Side-chain swaps in an antibody against a Roadblock/LAMTOR2 protein

A phenylalanine projecting from a helix marks the site on this target, a Roadblock/LAMTOR2 domain-containing protein from a Thorarchaeota archaeon.

Target sequence: MSTVIGDEWKSLFENNPGFQAFAVCKDGVIIWQTTNWDLVNEAKELAQAPDAAAQSVQVNKVKYSRVASSQESYIGTSGGDEGHFLMTLVQGKTWLMALVAPESLPELAIIDLSRSAIRLIDKV

Starting antibody Fv: VH: EVQLVQSGAEVKKPGSSVKVSCKASGYTFTSNLINWVRQAPGQGLEWMGEIEPIYDLTFYAQKFQGRVTITADKSTSTAYMELSSLRSEDTAVYYCARAQFFGIFLVTMDYWGQGTTVTVSS VL: DIQMTQSPSSLSASVGDRVTITCRISENSRKSLAWYQQKPGKAPKLLIYAASNLADGVPSRFSGSGSGTDFTLTISSLQPEDFATYYCQHGSFLLFTFGQGTKLEIK

Co-folded model of the target and the binder:
């Protein structure tokens, strides 16, 4: 599980270096996160944000305002240099969560994250 | 006090491999990444790759992909860099360095090993 | 690929001079830029992180500035121990690039 997630993160970053942080949340619990990003105490609330169409989320004390959401995705953008927060559903209650650099286009980055989610189906 | 102590100098023949060690102390080994940087004589610094020890996750510079292997032993707080198929242009000082994050996007190499000289000659 | 260019490549100066070294990066660094000092036969030493913050134990005559693509290291009054090679370094999470270096020599 950890090796499969690590390999997927490596592939995602190598194809799109705009990704700067990555995590996998299963049933409201972080099962994997990059060293620079600790979501353990925020994971349960973040996992509910897409369904709730949350107007904003707090991630490591940074506010990300919703740009778009669906039952399977969430895009939030910061007002400064803190980039964009992305979520996409793998399956069930398993979410990929990522942060991309401010100069990235979140509507394009979510496509790359969604392809990672597809590759992780039945593997996490 | 944070320290990175590297293995001693090596003389190698073309086509062989070298494995350099980097023993870390003074911090929690799995809390930071370890980077490898080399410097050929009279030249600048060249990043080779890194390891995230908590997951054994490695990233390599494209130039070294396929020749470099970076590993870590958490039980001894030691990182290793192995470079294979050595050529004369691989003659350099090889450094390990600890990466330190400042938030998500800001990273630097705050502590460096003393360097390991590798000489590749026939 | 990120391209980094330091200017000048070498520089001669006298003790007491004000010295300025620049680093240009082909992409927006978001202040993720560090400066290192390296003396012959020694490992590099971190001077400046996040474009403008002094590392521990670094004298206040060193300062950094800039953002985006253009960055500057300044030594306000050069001391004998400051003759060394200086490198800028861009680092996002997993991509590290060094400038080619600036050798600072005694005049």
């Amino acid at each position: 599980m950890s090796t499969v997630i690590g390999d997927e993160w490596k592939s995602l970053f190598e194809n799109n270096p705009g990704f700067q942080a990555f995590a996998v949340c299963k049933d409201g619990v972080i099962i994997w996160q990059t060293t620079n990003w600790d979501l353990v105490n925020e994971a349960k609330e973040l996992a509910q944000a897409p369904d709730a169409a949350a107007q904003s989320v707090q991630v490591n004390k940074v506010k990300y305002s919703r740009v778009a959401s669906s039952q399977e995705s969430y895009i939030g953008t910061s007002g400064g240099d803190e980039g964009h927060f992305l979520m996409t559903l793998v399956q069930g209650k398993t979410w990929l969560m990522a942060l991309v650099a401010p100069e990235s286009l979140p509507e394009l980055a979510i496509i790359d994250l969604s392809r990672s989610a597809i590759r992780l189906i039945d593997k996490v | 006090e944070v320290q990175l102590v590297q293995s001693g100098a090596e003389v190698k023949k073309p086509g062989s491999s070298v494995k350099v060690s980097c023993k870390a102390s003074g911090y929690t080994f799995t809390s930071n990444l370890i980077n490898w940087v080399r410097q050929a004589p009279g030249q600048g610094l060249e990043w080779m790759g890194e390891i995230e020890p908590i997951y054994d996750l490695t990233f390599y510079a494209q130039k070294f992909q396929g020749r470099v292997t970076i590993t870590a032993d958490k039980s001894t707080s030691t990182a290793y860099m192995e470079l294979s198929s050595l050529r004369s242009e691989d003659t350099a000082v090889y450094y390990c360095a600890r990466a330190q994050f400042f938030g998500i996007f800001l990273v630097t190499m705050d502590y460096w090993g003393q360097g390991t000289t590798v000489t590749v000659s026939s | 690929d990120i391209q980094m260019t330091q200017s000048p490549s070498s520089l001669s100066a006298s003790v007491g001079d004000r010295v300025t070294i620049t680093c240009r990066i082909s992409e927006n660094s978001r202040k993720s830029l560090a400066w290192y000092q390296q003396k012959p036969g020694k490992a590099p030493k971190l001077l400046i992180y996040a474009a403008s913050n002094l590392a521990d134990g670094v004298p206040s005559r060193f300062s950094g500035s800039g953002s985006g693509t253009d960055f500057t290291l300044t030594i306000s009054s050069l001391q004998p121990e400051d003759f060394a090679t200086y490198y800028c370094q861009h680092g996002s999470f997993l991509l590290f690039t060094f400038g080619q270096g600036t050798k600072l020599e005694i005049k």

Every structure and binding verdict here is predicted from a modelled interface, not measured. Binder residues carry H: (heavy chain) or L: (light chain), and target residues have no prefix. Numbering is sequential along each chain and follows no antibody scheme.

That phenylalanine, Phe13, lies near helical Trp9 and Lys10. The site also takes in Gln20 and Leu99 on strands, the stretch from Trp32 to Trp37, and acidic loops bearing Asp81, Glu82 and Glu103. Each variant is compared with the parent sequence, meaning the best design so far.

1. Q: Is the H:p.Tyr55Asp/L:p.Phe93His variant predicted to bind less or more avidly than the parent sequence? A: About equally, so neither swap is kept. H:Tyr55 rests against Trp32 and hydrogen-bonds to the Gln33 backbone, whereas aspartate only grazes the target. L:His93 trades Trp9, Thr34 and Asn36 for packing against Phe13 and Gln20. H:Glu52 loses its hydrogen bonding to Thr35, but H:Asp56 gains a bond to the Met1 backbone, perhaps compensating.

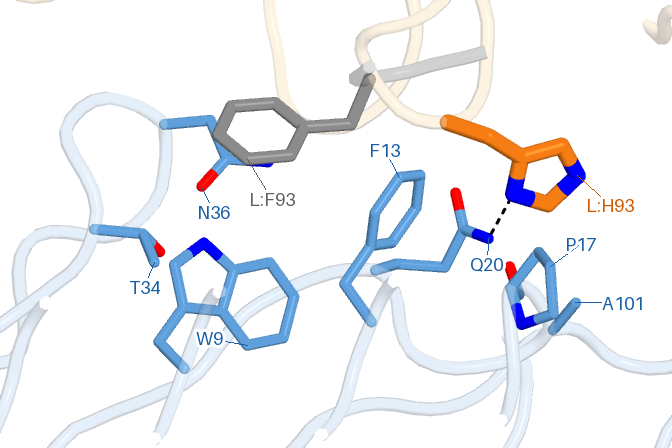
L:p.Phe93His is shown with the old side chain in gray, the new in orange, and target residues including Trp9, Phe13 and Gln20 in blue. Here and below, any dashes link polar atoms that lie close in one sampled model; only those that persist from model to model count as bonds in the text.

2. Q: Characterise the effect of H:p.Gly103Leu on binding. A: Unfavourable: predicted binding suffers, and glycine stays. This CDR-H3 glycine brushes Asn36, while leucine finds no lasting partner. Nearby, H:Ile104 loses Gln20 and H:Phe105 loses Ala101, suggesting that the bulky side chain shifts the loop.

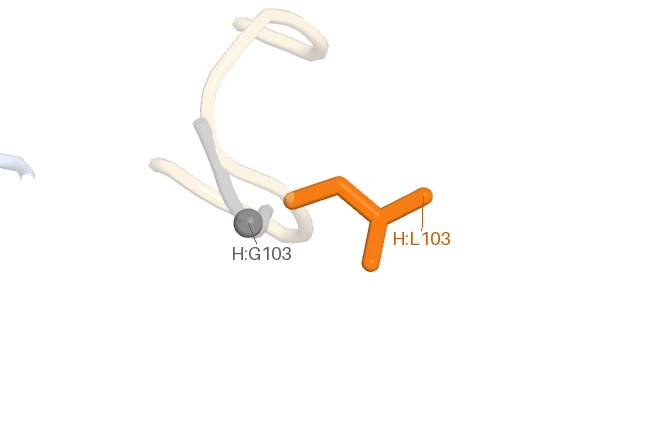
H:p.Gly103Leu is shown with no target residue near enough to draw.

3. Q: Is complex formation favoured or disfavoured by H:p.Phe105Val? A: Neither; predicted formation is about the same, and the parent sequence stands. The phenylalanine spans Gln20, Glu82, Leu99 and Ala101, but valine reaches only Gln20. L:Phe93 picks up Phe13, while H:Glu52 loses its bond to the Thr35 backbone. The contacts do not readily explain why losing so much packing costs so little.

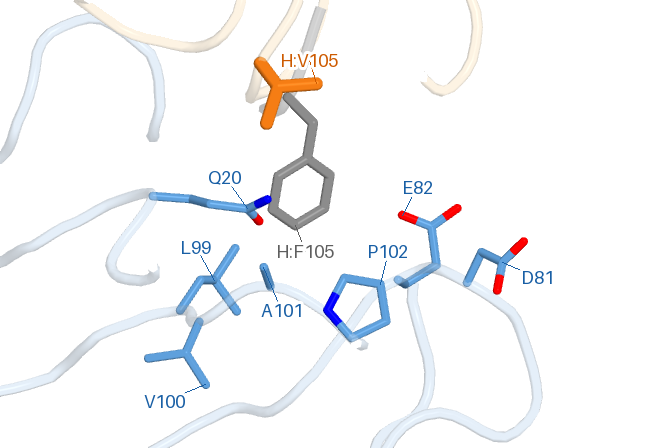
H:p.Phe105Val is shown beside target Gln20, Glu82, Leu99 and Ala101.

4. Q: How is predicted binding affected by L:p.Leu95Met? A: It isn't, really, so leucine remains. In CDR-L3, leucine lies against Phe13 and Pro17, whereas methionine holds only Phe13. H:Phe101 meanwhile gains Thr35. Either hydrophobic side chain seems able to cover the target's aromatic ring.

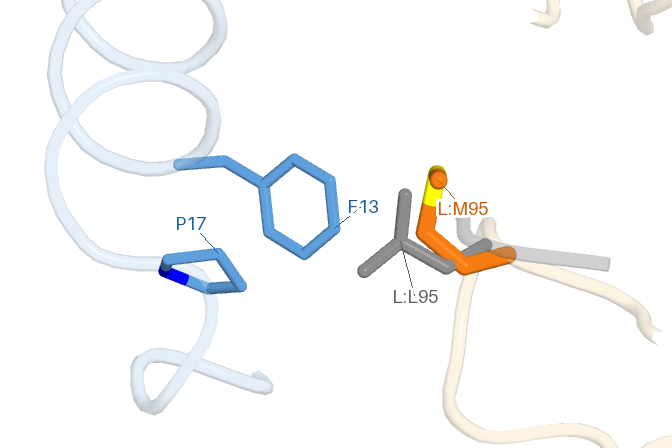
L:p.Leu95Met is shown with target Phe13 and Pro17.

5. Q: Would you expect the H:p.Leu33Asp variant to bind less or more avidly than the parent sequence? A: More avidly, by prediction, and it becomes the parent sequence. The CDR-H1 leucine hardly reaches Thr35, but aspartate hydrogen-bonds to it, while H:Glu52 gives up its own hydrogen bonding there. A carboxylate suits a threonine hydroxyl, and H:Asp33 may simply be the better-placed partner.

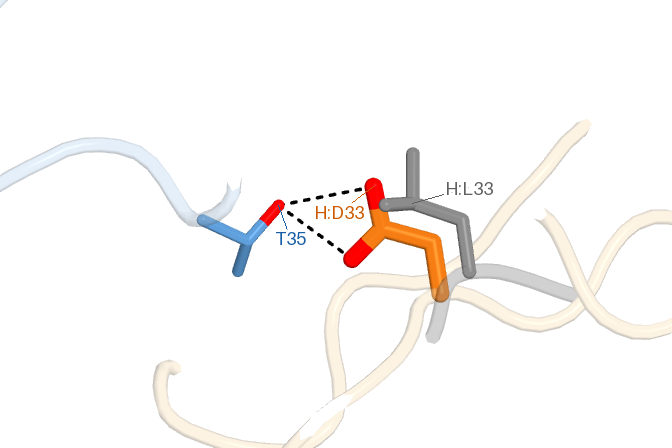
H:p.Leu33Asp is shown next to target Thr35.

6. Q: Characterise the effect of H:p.Tyr55Phe/L:p.Phe93Trp on binding. A: Very unfavourable: predicted binding suffers greatly, and both swaps are dropped. H:Phe55 keeps Trp32 and adds Ser2 but, lacking the hydroxyl, loses the bond to the Gln33 backbone. L:Trp93 extends from Trp9 to Gln20, Thr34 and Asn36, so wider contact is no guarantee of improvement. The missing bond or a crowded indole could be responsible, but neither swap is tested alone.

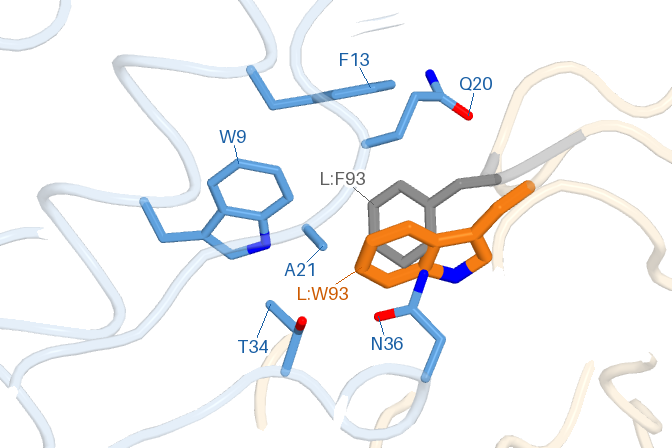
L:p.Phe93Trp is shown among target Trp9, Gln20, Thr34 and Asn36.

7. Q: Is complex formation favoured or disfavoured by H:p.Gly103Thr? A: Neither; modelled formation is essentially unaffected, and glycine is retained. Threonine gives up the faint touch on Asn36, and H:Phe105 gains Pro102. Unlike leucine here, it costs its neighbours no contacts, which may be why it is tolerated.

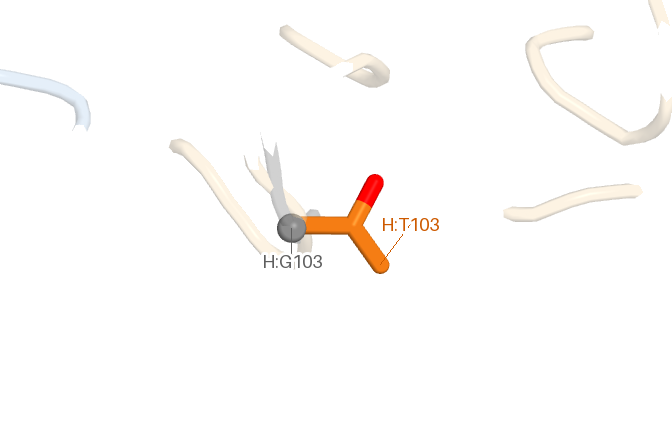
H:p.Gly103Thr is shown without target residues, none being close enough.

8. Q: How is predicted binding affected by H:p.Ile104Pro? A: Positively, and the swap joins H:Asp33 in the parent sequence. Proline sheds isoleucine's packing against Gln20 and Asn36, yet keeps Trp37, Leu99 and the hydrogen bond from its own backbone to Asn36. H:Phe101 gains Thr35, and the L:Phe93 backbone bonds to Gln20. Proline's ring restricts the backbone and plausibly steadies CDR-H3 in a shape that fits.

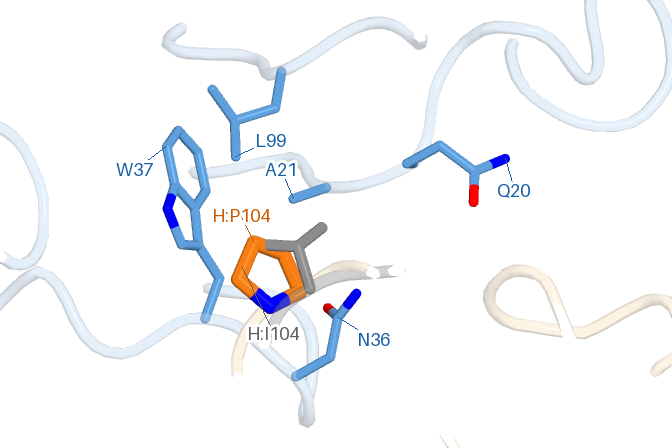
H:p.Ile104Pro is shown with target Gln20, Asn36, Trp37 and Leu99.

9. Q: Is the H:p.Tyr55Asp/H:p.Phe59Val variant predicted to bind less or more avidly than the parent sequence? A: Far less avidly, and it is discarded. In the parent sequence, H:Tyr55 covers Trp32 and Gln33, and H:Phe59 covers Lys10 and Phe13. The variant cannot be placed reliably on the target, so its contacts are unknown. H:Asp55 is tolerated in variant 1, which casts suspicion on the valine or on removing both CDR-H2 rings together.

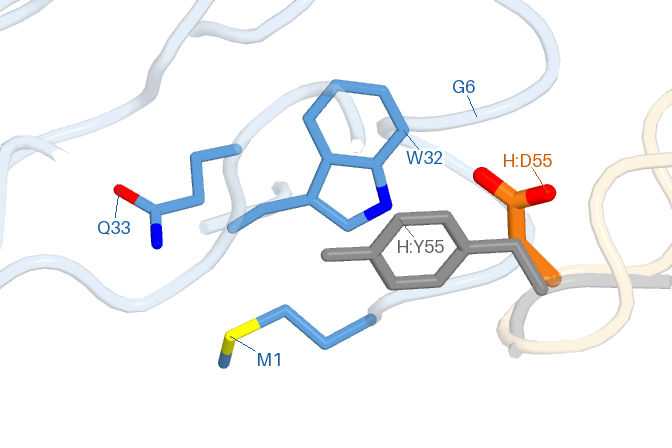
H:p.Tyr55Asp is shown near target Met1, Gly6, Trp32 and Gln33.

10. Q: Characterise the effect of H:p.Tyr55Trp/H:p.Leu57Pro on binding. A: Strongly unfavourable: computed binding falls sharply, and the parent sequence stands. Tryptophan preserves the Trp32 contact and the Gln33 backbone bond. Proline, however, only skims Gly6 and Trp32, where leucine nestles against Gly6 and Lys10. H:Phe59 gains Trp9, but H:Pro104 loses Trp37 and L:Phe93 its Gln20 bond. Proline may distort CDR-H2, although tryptophan's bulk could also contribute.

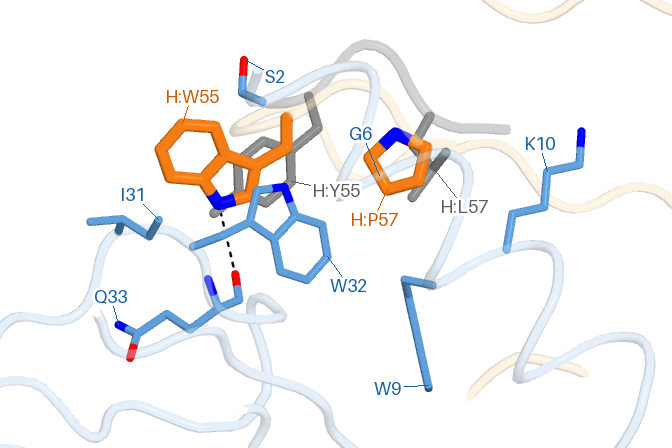
H:p.Tyr55Trp/H:p.Leu57Pro is shown with target Gly6, Lys10, Trp32 and Gln33.

11. Q: Is complex formation favoured or disfavoured by H:p.Pro104Leu/H:p.Phe105Thr? A: Heavily disfavoured in the prediction, so neither swap is kept. Leucine reproduces proline's contacts, but threonine retains only Gln20, abandoning Glu82 and Leu99. H:Asp33 also loses packing against Thr35, and L:Phe93 its Gln20 bond. Since the similarly small H:Val105 is tolerated in variant 3, threonine's polarity, the loss of proline's rigidity, or both may matter more than size.

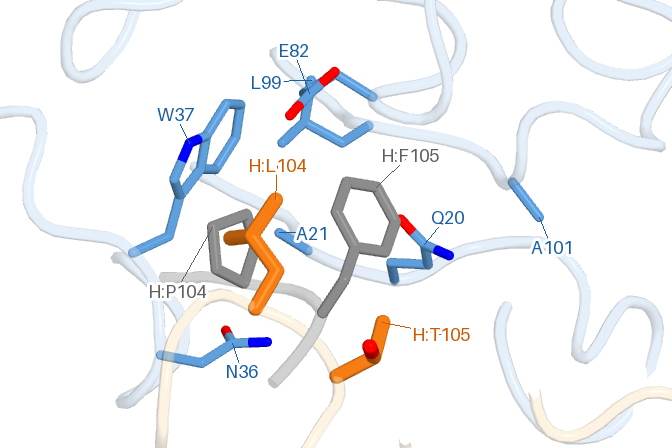
H:p.Pro104Leu/H:p.Phe105Thr is shown beside target Gln20, Trp37, Glu82 and Leu99.

12. Q: How is predicted binding affected by L:p.Ser32Arg? A: Hardly at all, and the parent sequence is unchanged. The CDR-L1 serine has no regular partner, whereas arginine forms a salt bridge with Glu103. L:Arg30 also gains a bridge to Asp81, and L:Leu95 meets Pro17. Surface charge pairs often do little more than repay the cost of displacing water, which may apply here.

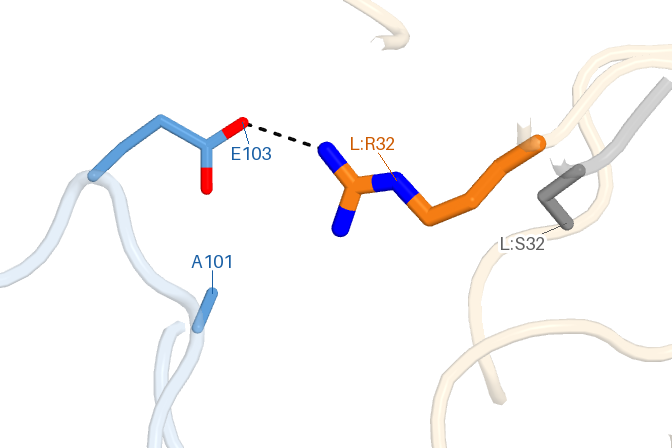
L:p.Ser32Arg is shown with target Ala101 and Glu103.

13. Q: Would you expect the H:p.Tyr55His/L:p.Ser32Arg variant to bind less or more avidly than the parent sequence? A: More avidly, as modelled, and both swaps are carried forward. Histidine keeps Trp32 and the Gln33 backbone bond, while its packing shifts from Gln33 to Thr34. L:Arg32, replacing the unengaged serine, only brushes Pro102 and Glu103. L:Arg30 gains the Asp81 bridge, and L:Phe93 loses Trp9. Because the arginine alone is neutral, the compact, hydrogen-bonding histidine probably supplies the gain, though it may need the arginine alongside.

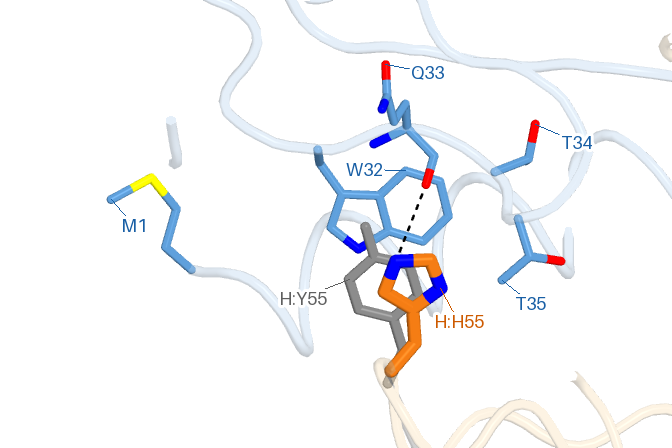
H:p.Tyr55His is shown beside target Trp32, Gln33 and Thr34.

14. Q: Characterise the effect of H:p.Phe102Arg on binding. A: Neutral: predicted binding is practically unaltered, and phenylalanine stays. Neither side chain settles against the target, although L:Phe93 regains Trp9. Lying outside the contact surface probably lets this position absorb such a large chemical change.

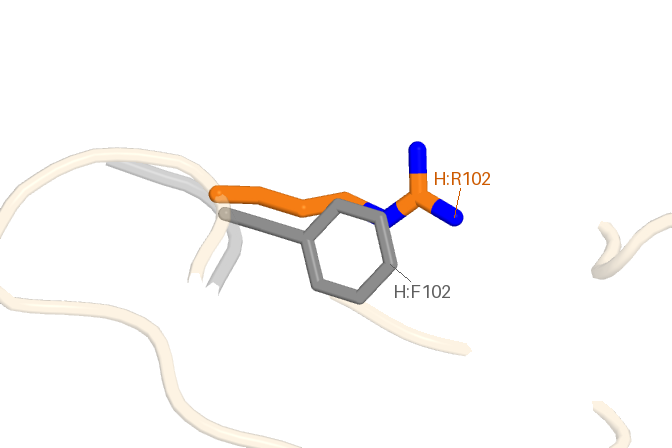
H:p.Phe102Arg is shown with no target residue within drawing range.

15. Q: Is complex formation favoured or disfavoured by H:p.Pro104Glu/H:p.Phe105Gly? A: Greatly disfavoured, by prediction, and the variant is set aside. Glutamate leaves proline's partners Asn36, Trp37 and Leu99 and sits against Asp81, a like charge. Glycine keeps only a trace of contact with Gln20, where phenylalanine also covers Glu82 and Leu99 to Ala101. Packing at Thr34 and Thr35 recedes too. Repulsion, lost hydrophobic cover and a floppier loop probably outweigh new contacts at Trp9, Phe13 and Trp32.

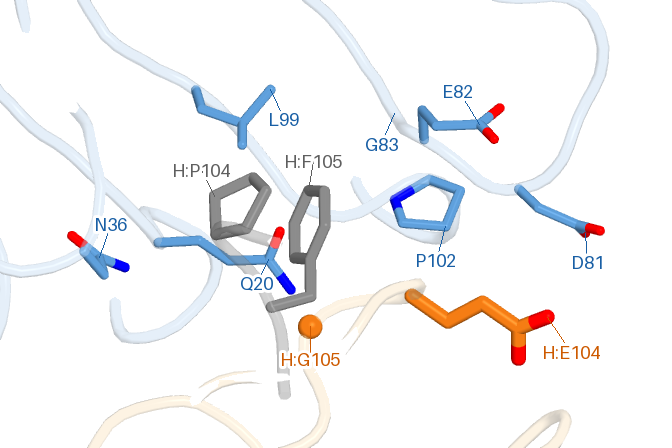
H:p.Pro104Glu/H:p.Phe105Gly is shown among target Gln20, Asn36, Asp81, Glu82 and Leu99.

16. Q: How is predicted binding affected by H:p.Glu52Leu/H:p.Phe102Arg? A: Negatively, so the parent sequence is retained. Glutamate sits against Thr35, which leucine scarcely reaches, and H:Arg102 again has no partner. H:Asp33 loses packing against Thr35, H:His55 trades Thr34 contact for a hydrogen bond to Trp32, and L:Phe93 regains Trp9. As the arginine alone is neutral, the likely cause is leucine, a poor match for this polar patch.

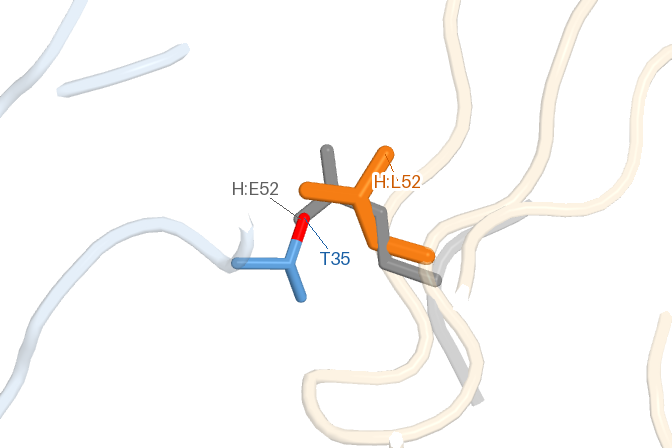
H:p.Glu52Leu is shown next to target Thr35.

The best design overall is variant 13, which carries H:p.Leu33Asp/H:p.Tyr55His/H:p.Ile104Pro/L:p.Ser32Arg. It is predicted to bind far better than the starting antibody, and its interface is modelled with confidence.

Final sequence: VH: EVQLVQSGAEVKKPGSSVKVSCKASGYTFTSNDINWVRQAPGQGLEWMGEIEPIHDLTFYAQKFQGRVTITADKSTSTAYMELSSLRSEDTAVYYCARAQFFGPFLVTMDYWGQGTTVTVSS VL: DIQMTQSPSSLSASVGDRVTITCRISENSRKRLAWYQQKPGKAPKLLIYAASNLADGVPSRFSGSGSGTDFTLTISSLQPEDFATYYCQHGSFLLFTFGQGTKLEIK

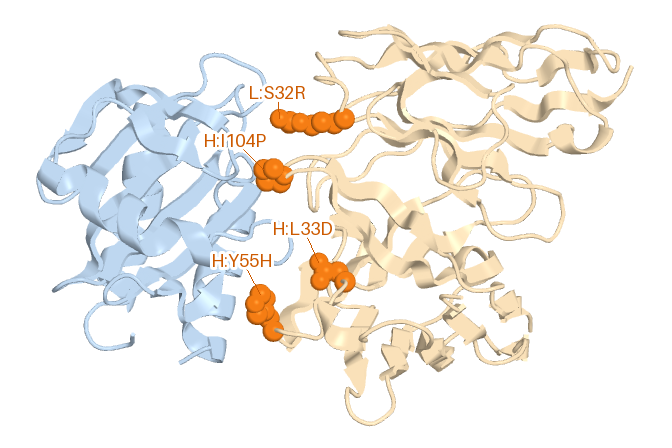
The whole final complex is shown with the target in pale blue, the binder in pale orange and the side chains that differ from the start as orange spheres.

What does this target want from a binder? Along Trp32 to Thr35, the predictions favour polar partners: H:Asp33 and H:Glu52 beside Thr35, and at H:His55 a compact ring that can hydrogen-bond to the Gln33 backbone. Over Trp37 and Leu99 they favour a rigid, nonpolar H:Pro104 whose backbone bonds to Asn36. Its neighbour is best left hydrophobic, as H:Phe105, although valine serves in the starting context.

On the helical side, the favoured design keeps H:Leu57, H:Phe59, L:Leu94 and L:Leu95 as hydrophobic cover across Gly6, Lys10 and Phe13. L:Ser92 and the L:Phe93 backbone hydrogen-bond to Gln20. L:Arg30 pairs with Asp81 and Glu103, while a further arginine nearby adds little by itself.

The predictions argue against leucine in place of H:Gly103 and probably H:Glu52. The steepest predicted losses come from paired swaps whose individual shares remain unresolved: replacing H:Pro104 while shrinking H:Phe105, with or without an acid near Asp81, and changing H:Tyr55 while introducing H:Pro57, H:Val59 or L:Trp93.